Side-chain choices for a minibinder against 8-oxo-dGTP diphosphatase

This site on 8-oxo-dGTP diphosphatase sets a methionine and other nonpolar residues beside charged and polar ones. A binder must cover the greasy surface while leaving the charges with partners or water.

Target sequence: MPEAAPTVEVAAGLIVKGGKILITQRPGHVHLGGLWEFPGGKRQVNESFETCLKREVMEELGLTIAVHEQIFSTEHHDAGRHIRLRFYRCTVLAGEPSPFGCQAYRWITPVEISAYPFPPADLPLVHQIASGRHIIV

Starting binder, 72 residues: NKNKNGGTRRERRLRRRAERLFRKLLRKMHRYIKAKRRLKQEGGRAARRGFKRAYRRFEKAMAEVEAAVALL

Structure prediction before any mutation:
Amino acid sequence: MPEAAPTVEVAAGLIVKGGKILITQRPGHVHLGGLWEFPGGKRQVNESFETCLKREVMEELGLTIAVHEQIFSTEHHDAGRHIRLRFYRCTVLAGEPSPFGCQAYRWITPVEISAYPFPPADLPLVHQIASGRHIIV
Amino acid sequence: NKNKNGGTRRERRLRRRAERLFRKLLRKMHRYIKAKRRLKQEGGRAARRGFKRAYRRFEKAMAEVEAAVALL
């Protein structure tokens, strides 16, 4: 057996517009289907986390974004994989959301975030947002 | 029609360019998605080359939109 677990690197965005944040709903038929999440996805070979995030958001939603500072990161092991998540504050450069790669999307206020079910891995960030962190009005 | 406020005319020209580039980006995105699907379904060296090319073009189009919007 290999000594090193394979690494899966994920970029996700806290996309802010007018004091609201953009969340997306996973398609119902996939793992964790129906739960809400922050837009993003898996990094490809030779792709920076920022490039990955811009690509994934365009692919999922048809938006171009500016990617700013990293605001949260976490690492954990799951099913023999080392999972590395990095979250970035983002703003919209062009386009309006379309659900190209998600079941639904919503612009929500930080207070509203507590009403949506998120996967456990996202909960620390969700709680920070609910407490008033990361959003500049 | 020209106006004497070059900023307004320049601003409209830049906005139209950014819109044109954004439409191009959407086309590159769809080609990239198609190439990704083909790679998943077929595999092989030719599909990998097509995917890399589509990815590069998609990434370049994203950078072009970003640069164009920065001028607004």

The binder meets the site with two helices. Every structure here is modelled, and every gain or loss is a computed estimate, not a measurement. Each variant is made from and compared with the baseline, the best design so far.

1. Problem: What follows from changing binder lysine 52 to arginine, tyrosine 55 to lysine and glutamate 66 to aspartate? Solution: Predicted binding is greatly reduced. Tyr55 hydrogen-bonds to target Glu47 and rests against target Glu47 and Arg55, whereas lysine only bonds to target Gln44. Asp66 keeps the salt bridge to target Lys54 but loses target Leu93. Position 52 makes no steady contact either way, so the other changes probably matter more.

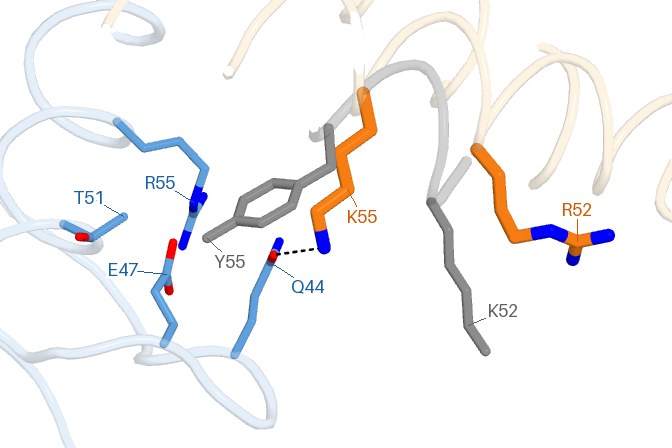
Tyrosine 55 to lysine and lysine 52 to arginine, with old side chains gray, new ones orange, and target Gln44, Glu47 and Arg55 blue. Throughout, dashed lines are the polar contacts of just the one model drawn; a bond that most other predictions lack is treated as absent in the text.

2. Problem: How does the binder fare with phenylalanine 22 to methionine, tyrosine 32 to alanine and tyrosine 55 to phenylalanine? Solution: It comes out far behind in the prediction, with no reliable placement. The changes remove the ring covering target Met58, Thr64, Ala94 and Gly95, and the hydroxyls suited to target Gln44 and Glu47. Any of these losses could contribute.

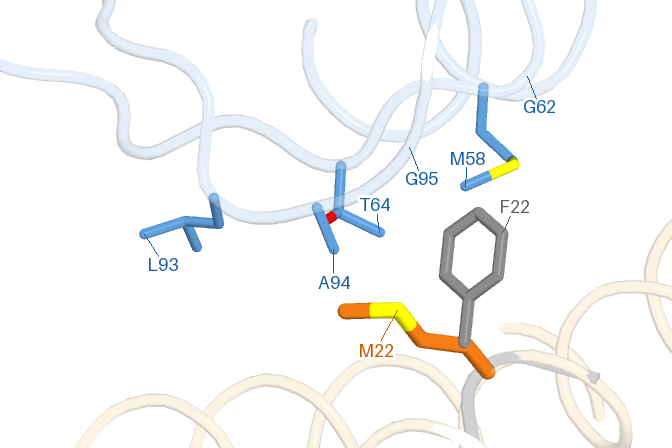
Phenylalanine 22 to methionine, overlaid on the baseline pose, with target Met58, Thr64 and Ala94.

3. Problem: What about methionine 29 to phenylalanine, phenylalanine 51 to lysine and valine 65 to glutamate? Solution: The variant is predicted to bind much more weakly, and its pose is uncertain. A rigid ring may fit poorly where Met29 meets target Met58, Glu59 and Phe100, but the two new charges at the interface's edge could also be responsible.

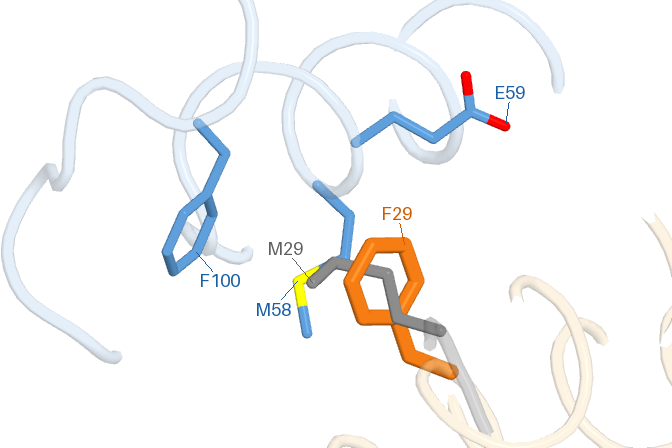
Methionine 29 to phenylalanine, with target Met58, Glu59 and Phe100.

4. Problem: What does methionine 29 to tryptophan do alone? Solution: Predicted binding is sharply reduced, and no dependable pose emerges. The bulky indole probably cannot fit where flexible methionine lies against target Met58, Glu59 and Phe100.

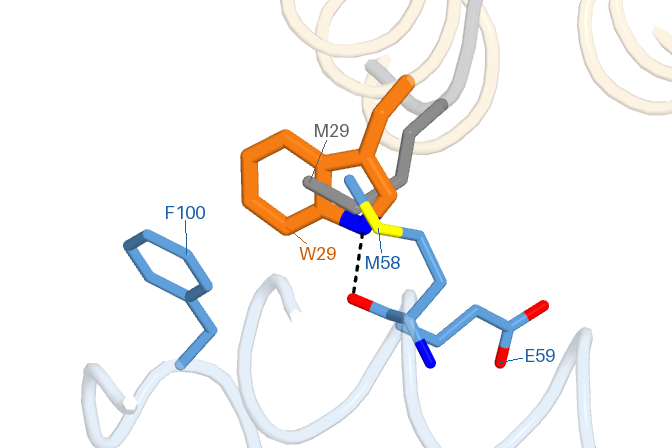
Methionine 29 to tryptophan, with target Met58, Glu59 and Phe100.

5. Problem: What comes of tyrosine 55 to arginine with glutamate 66 to aspartate? Solution: The pair comes out behind in the prediction. The arginine only grazes target Gln44, giving up tyrosine's bond to target Glu47. The shorter Asp66 again holds target Lys54 but not Leu93. Both losses plausibly count.

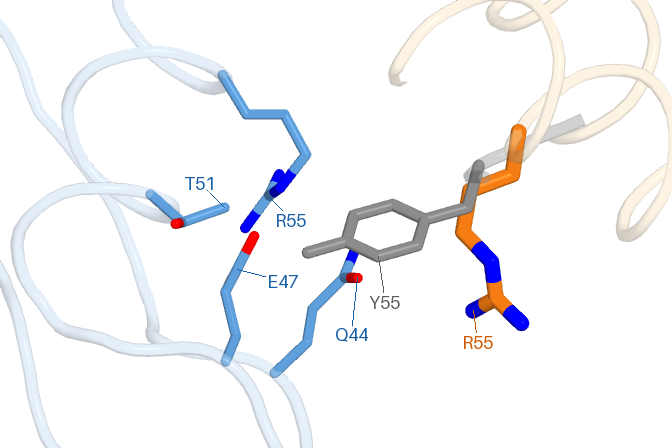
Tyrosine 55 to arginine, with target Gln44, Glu47 and Arg55.

6. Problem: How do phenylalanine 22 to serine, phenylalanine 51 to tyrosine and methionine 62 to aspartate perform? Solution: Predicted binding is greatly reduced, leaving the placement unclear. Binder Phe22 and Met62 both cover target Met58, and small polar replacements probably strip away that cover. The tyrosine's effect cannot be separated here.

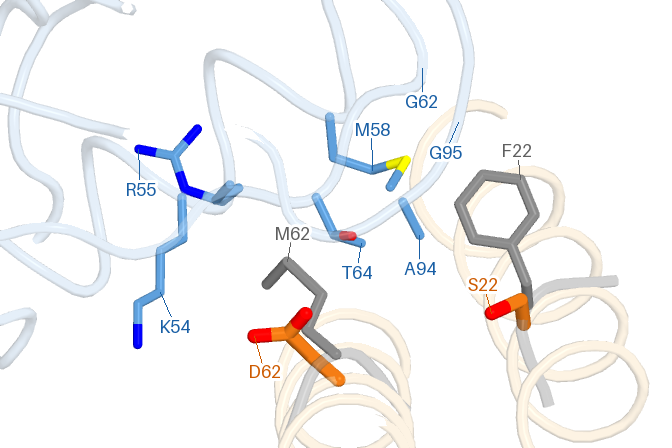
Phenylalanine 22 to serine and methionine 62 to aspartate, overlaid on the baseline pose, with target Arg55, Met58 and Ala94.

7. Problem: What happens with methionine 62 to glutamine? Solution: This variant is predicted to bind more weakly. Gln62 touches target Lys54 and hydrogen-bonds to its backbone, but loses methionine's packing against target Arg55 and Met58. The new bond apparently does not repay that loss.

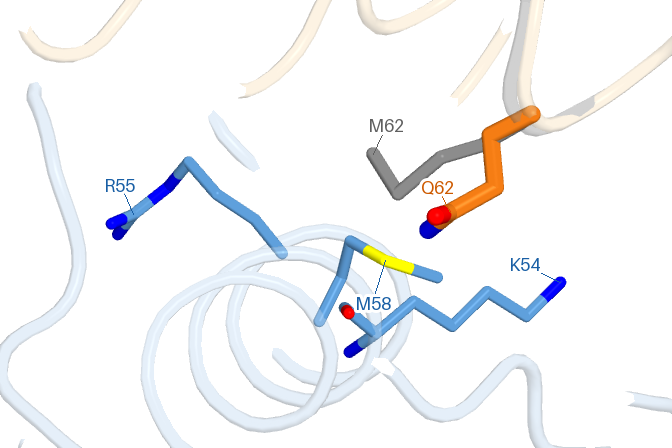
Methionine 62 to glutamine, with target Lys54, Arg55 and Met58.

8. Problem: What about phenylalanine 51 to tyrosine with phenylalanine 58 to leucine? Solution: Predicted binding is improved, and both changes enter the baseline. Tyr51 hydrogen-bonds to target Gln44, which phenylalanine only brushes. Binder Leu58 keeps target Arg55, though both it and binder Phe22 lose target Met58. The added bond is a plausible cause, but neither change is tested alone.

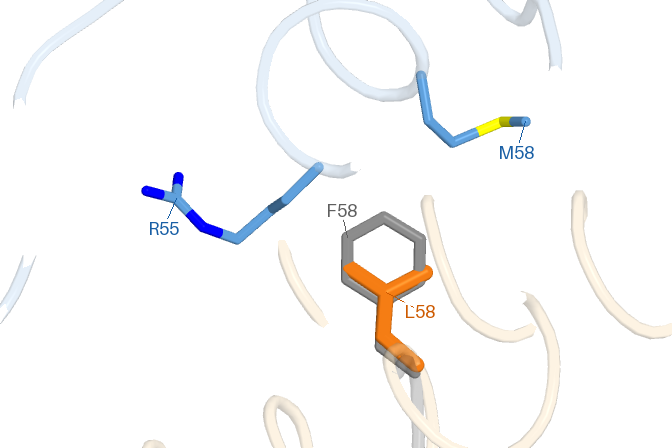
Phenylalanine 58 to leucine, with target Arg55 and Met58.

9. Problem: What follows from leucine 25 to lysine and tyrosine 51 to leucine? Solution: The variant falls far behind in the prediction, without a trustworthy pose. Lysine brings charge to where Leu25 covers target Met58, and Leu51 has no hydroxyl for target Gln44. Either could be costly.

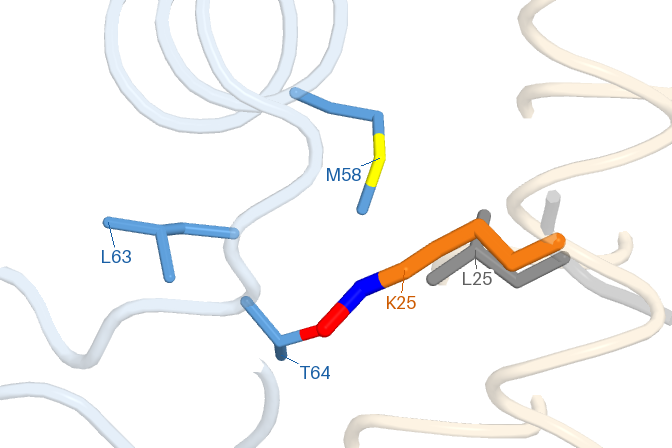
Leucine 25 to lysine, with target Met58, Leu63 and Thr64.

10. Problem: How does valine 69 to lysine fare? Solution: Predicted binding is greatly reduced. Valine's packing against target Leu93 gives way to a hydrogen bond with that residue's backbone. As at binder position 62, nonpolar contact seems worth more.

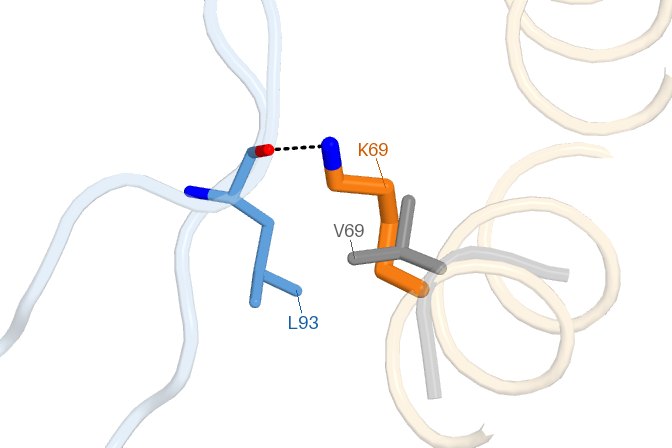
Valine 69 to lysine, with target Leu93.

11. Problem: What comes of tyrosine 32 to phenylalanine, tyrosine 51 to leucine and valine 65 to alanine? Solution: Much weaker binding is predicted, with no settled pose. Both tyrosines hydrogen-bond to target Gln44, which their replacements' side chains cannot do. Alanine may also fall short of target Thr64, which Val65 touches.

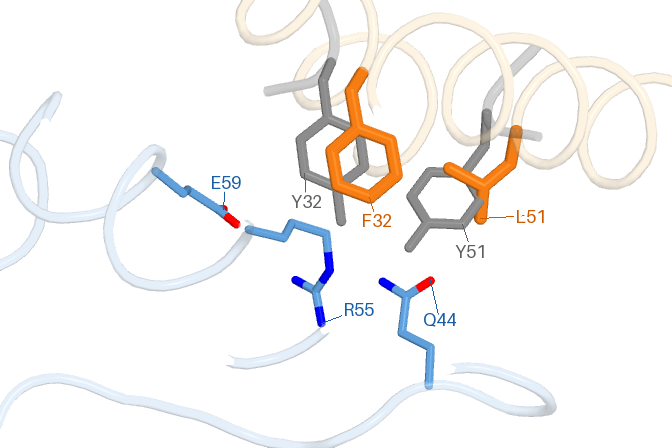
Tyrosine 32 to phenylalanine and tyrosine 51 to leucine, with target Gln44, Arg55 and Glu59.

12. Problem: What happens with lysine 36 to histidine and methionine 62 to glutamate? Solution: The variant comes out far behind in the prediction and cannot be placed reliably. Mostly neutral histidine probably weakens the salt bridge to target Glu59. Glutamate may replace methionine's packing poorly, even beside positively charged target Lys54 and Arg55.

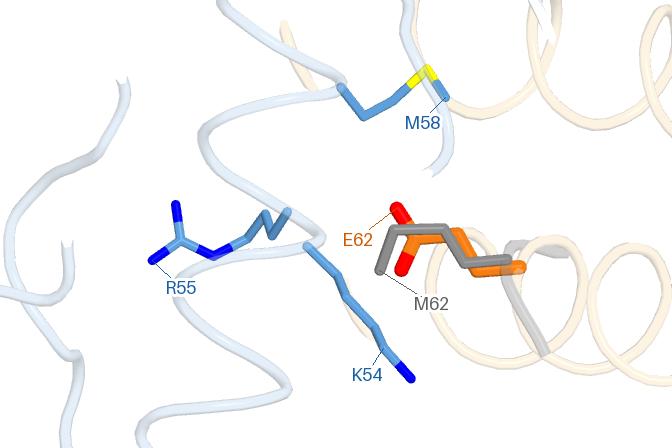
Methionine 62 to glutamate, overlaid on the baseline pose, with target Lys54, Arg55 and Met58.

13. Problem: How do tyrosine 55 to arginine, valine 65 to leucine and glutamate 66 to aspartate perform? Solution: Predicted binding is sharply reduced, and the pose is doubtful. Two changes repeat variant 5, which loses contact with target Glu47 and Leu93. Leucine may also crowd target Thr64, though the different baseline clouds the comparison.

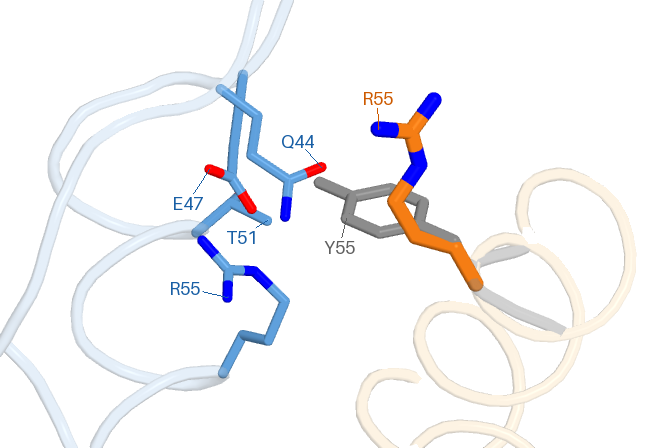
Tyrosine 55 to arginine, overlaid on the baseline pose, with target Gln44, Glu47 and Arg55.

14. Problem: What does leucine 26 to lysine do? Solution: It comes out ahead in the prediction and joins the baseline. Leu26 by now only skims target Met58 and Gly62. Lysine lies against Met58, and binder Phe22 regains that contact, although binder Met29 loses target Phe100. Lysine's long hydrocarbon stem may supply packing while its charge stays in water.

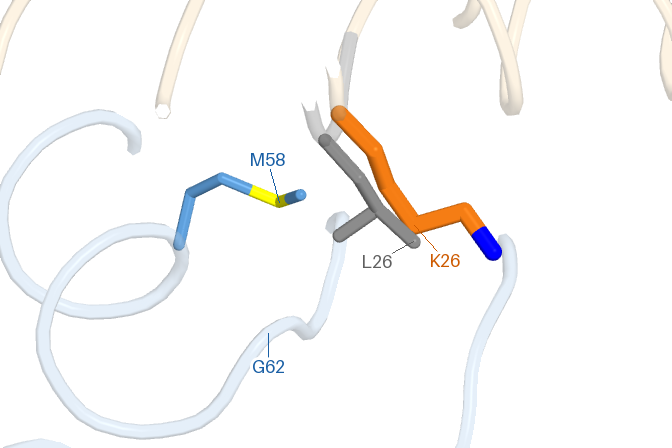
Leucine 26 to lysine, with target Met58 and Gly62.

15. Problem: What about phenylalanine 22 to glutamate? Solution: The variant is predicted to bind far more weakly. Glu22 keeps target Ala94 but loses target Met58 and Gly95, and binder Val65 leaves target Thr64. A carboxylate seems a poor substitute for a ring on this largely nonpolar patch.

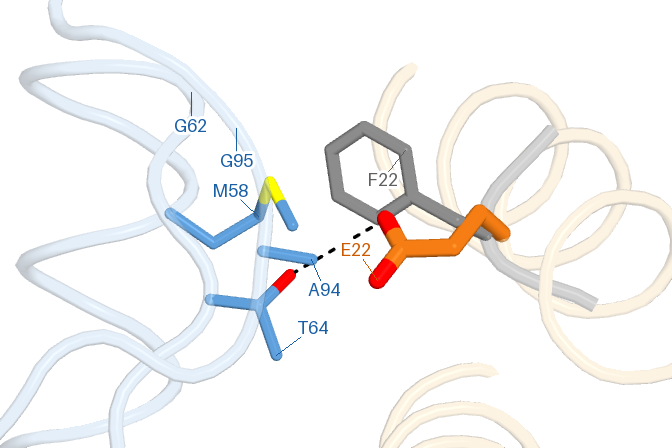
Phenylalanine 22 to glutamate, with target Met58, Ala94 and Gly95.

16. Problem: What follows from changing binder methionine 29 to asparagine, isoleucine 33 to arginine and glutamate 59 to leucine? Solution: Predicted binding is improved, and all three carry forward. Asn29 still touches target Met58 and adds a hydrogen bond to its backbone. Arg33 keeps target Glu59 and also reaches target Phe100, while Leu59 meets target Thr51 without glutamate's charge. Together these apparently outweigh losses that include binder Tyr32's bond to target Gln44, but no single change can be credited.

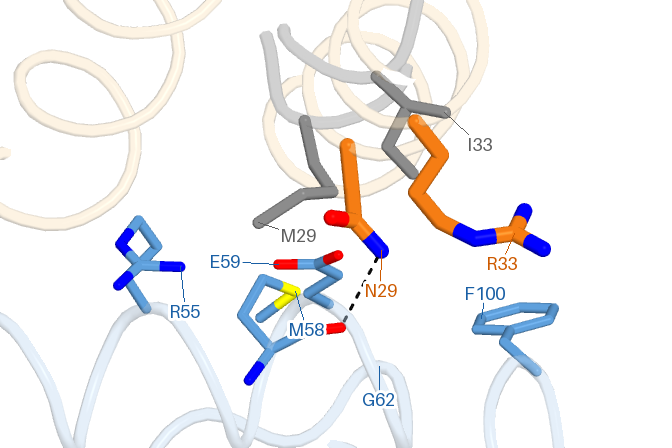
Methionine 29 to asparagine and isoleucine 33 to arginine, with target Met58, Glu59 and Phe100.

17. Problem: What comes of arginine 33 to histidine with glutamate 66 to glutamine? Solution: Predicted binding is greatly reduced, with no reliable placement. Histidine may lack arginine's reach across target Glu59 and Phe100, and neutral glutamine cannot form the salt bridge to target Lys54.

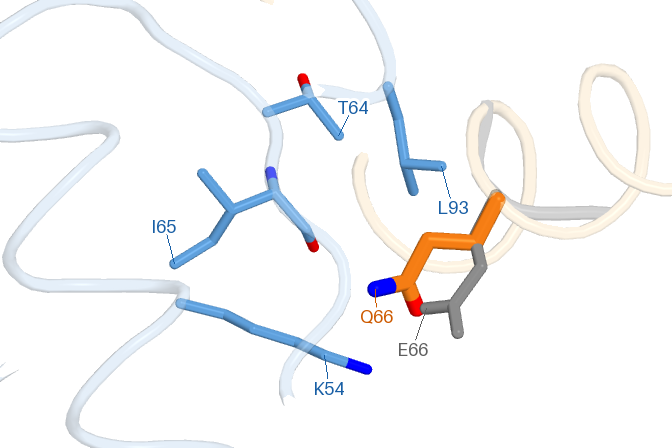
Glutamate 66 to glutamine, overlaid on the baseline pose, with target Lys54 and Leu93.

The best design is variant 16, which also carries the changes from variants 8 and 14. It comes out far ahead of the start in the prediction, with a confidently modelled interface.

Final sequence: NKNKNGGTRRERRLRRRAERLFRKLKRKNHRYRKAKRRLKQEGGRAARRGYKRAYRRLLKAMAEVEAAVALL

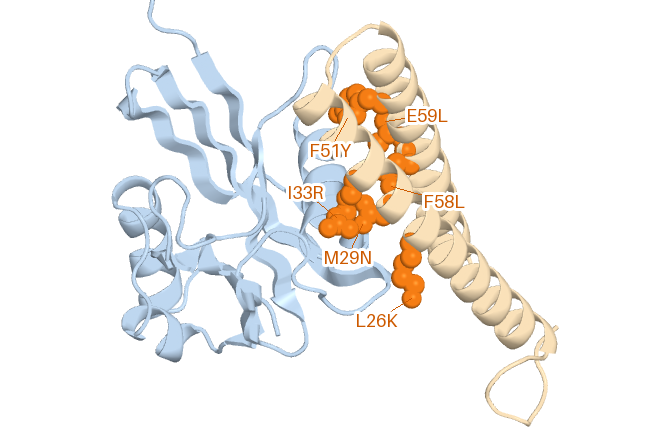
The final complex, with the target pale blue, the binder pale orange and side chains that differ from the start as orange spheres.

The predictions favor nonpolar packing at several binder positions: Phe22 on target Ala94 and Gly95, Leu25 and Met62 on target Met58, and Val69 on target Leu93. Around these they favor matched polar partners, with binder Tyr51 and Tyr55 hydrogen-bonding to target Gln44 and Glu47, and binder Lys36 and Glu66 forming salt bridges to target Glu59 and Lys54. Lysine suits binder position 26, while a compact amide at 29, a long arginine at 33 and leucine at 59 do well together. Many of these preferences rest on combined changes.

Single changes show most clearly what the predictions disfavor in the binder: glutamate at 22, tryptophan at 29, and trading nonpolar packing for a backbone hydrogen bond at 62 or 69.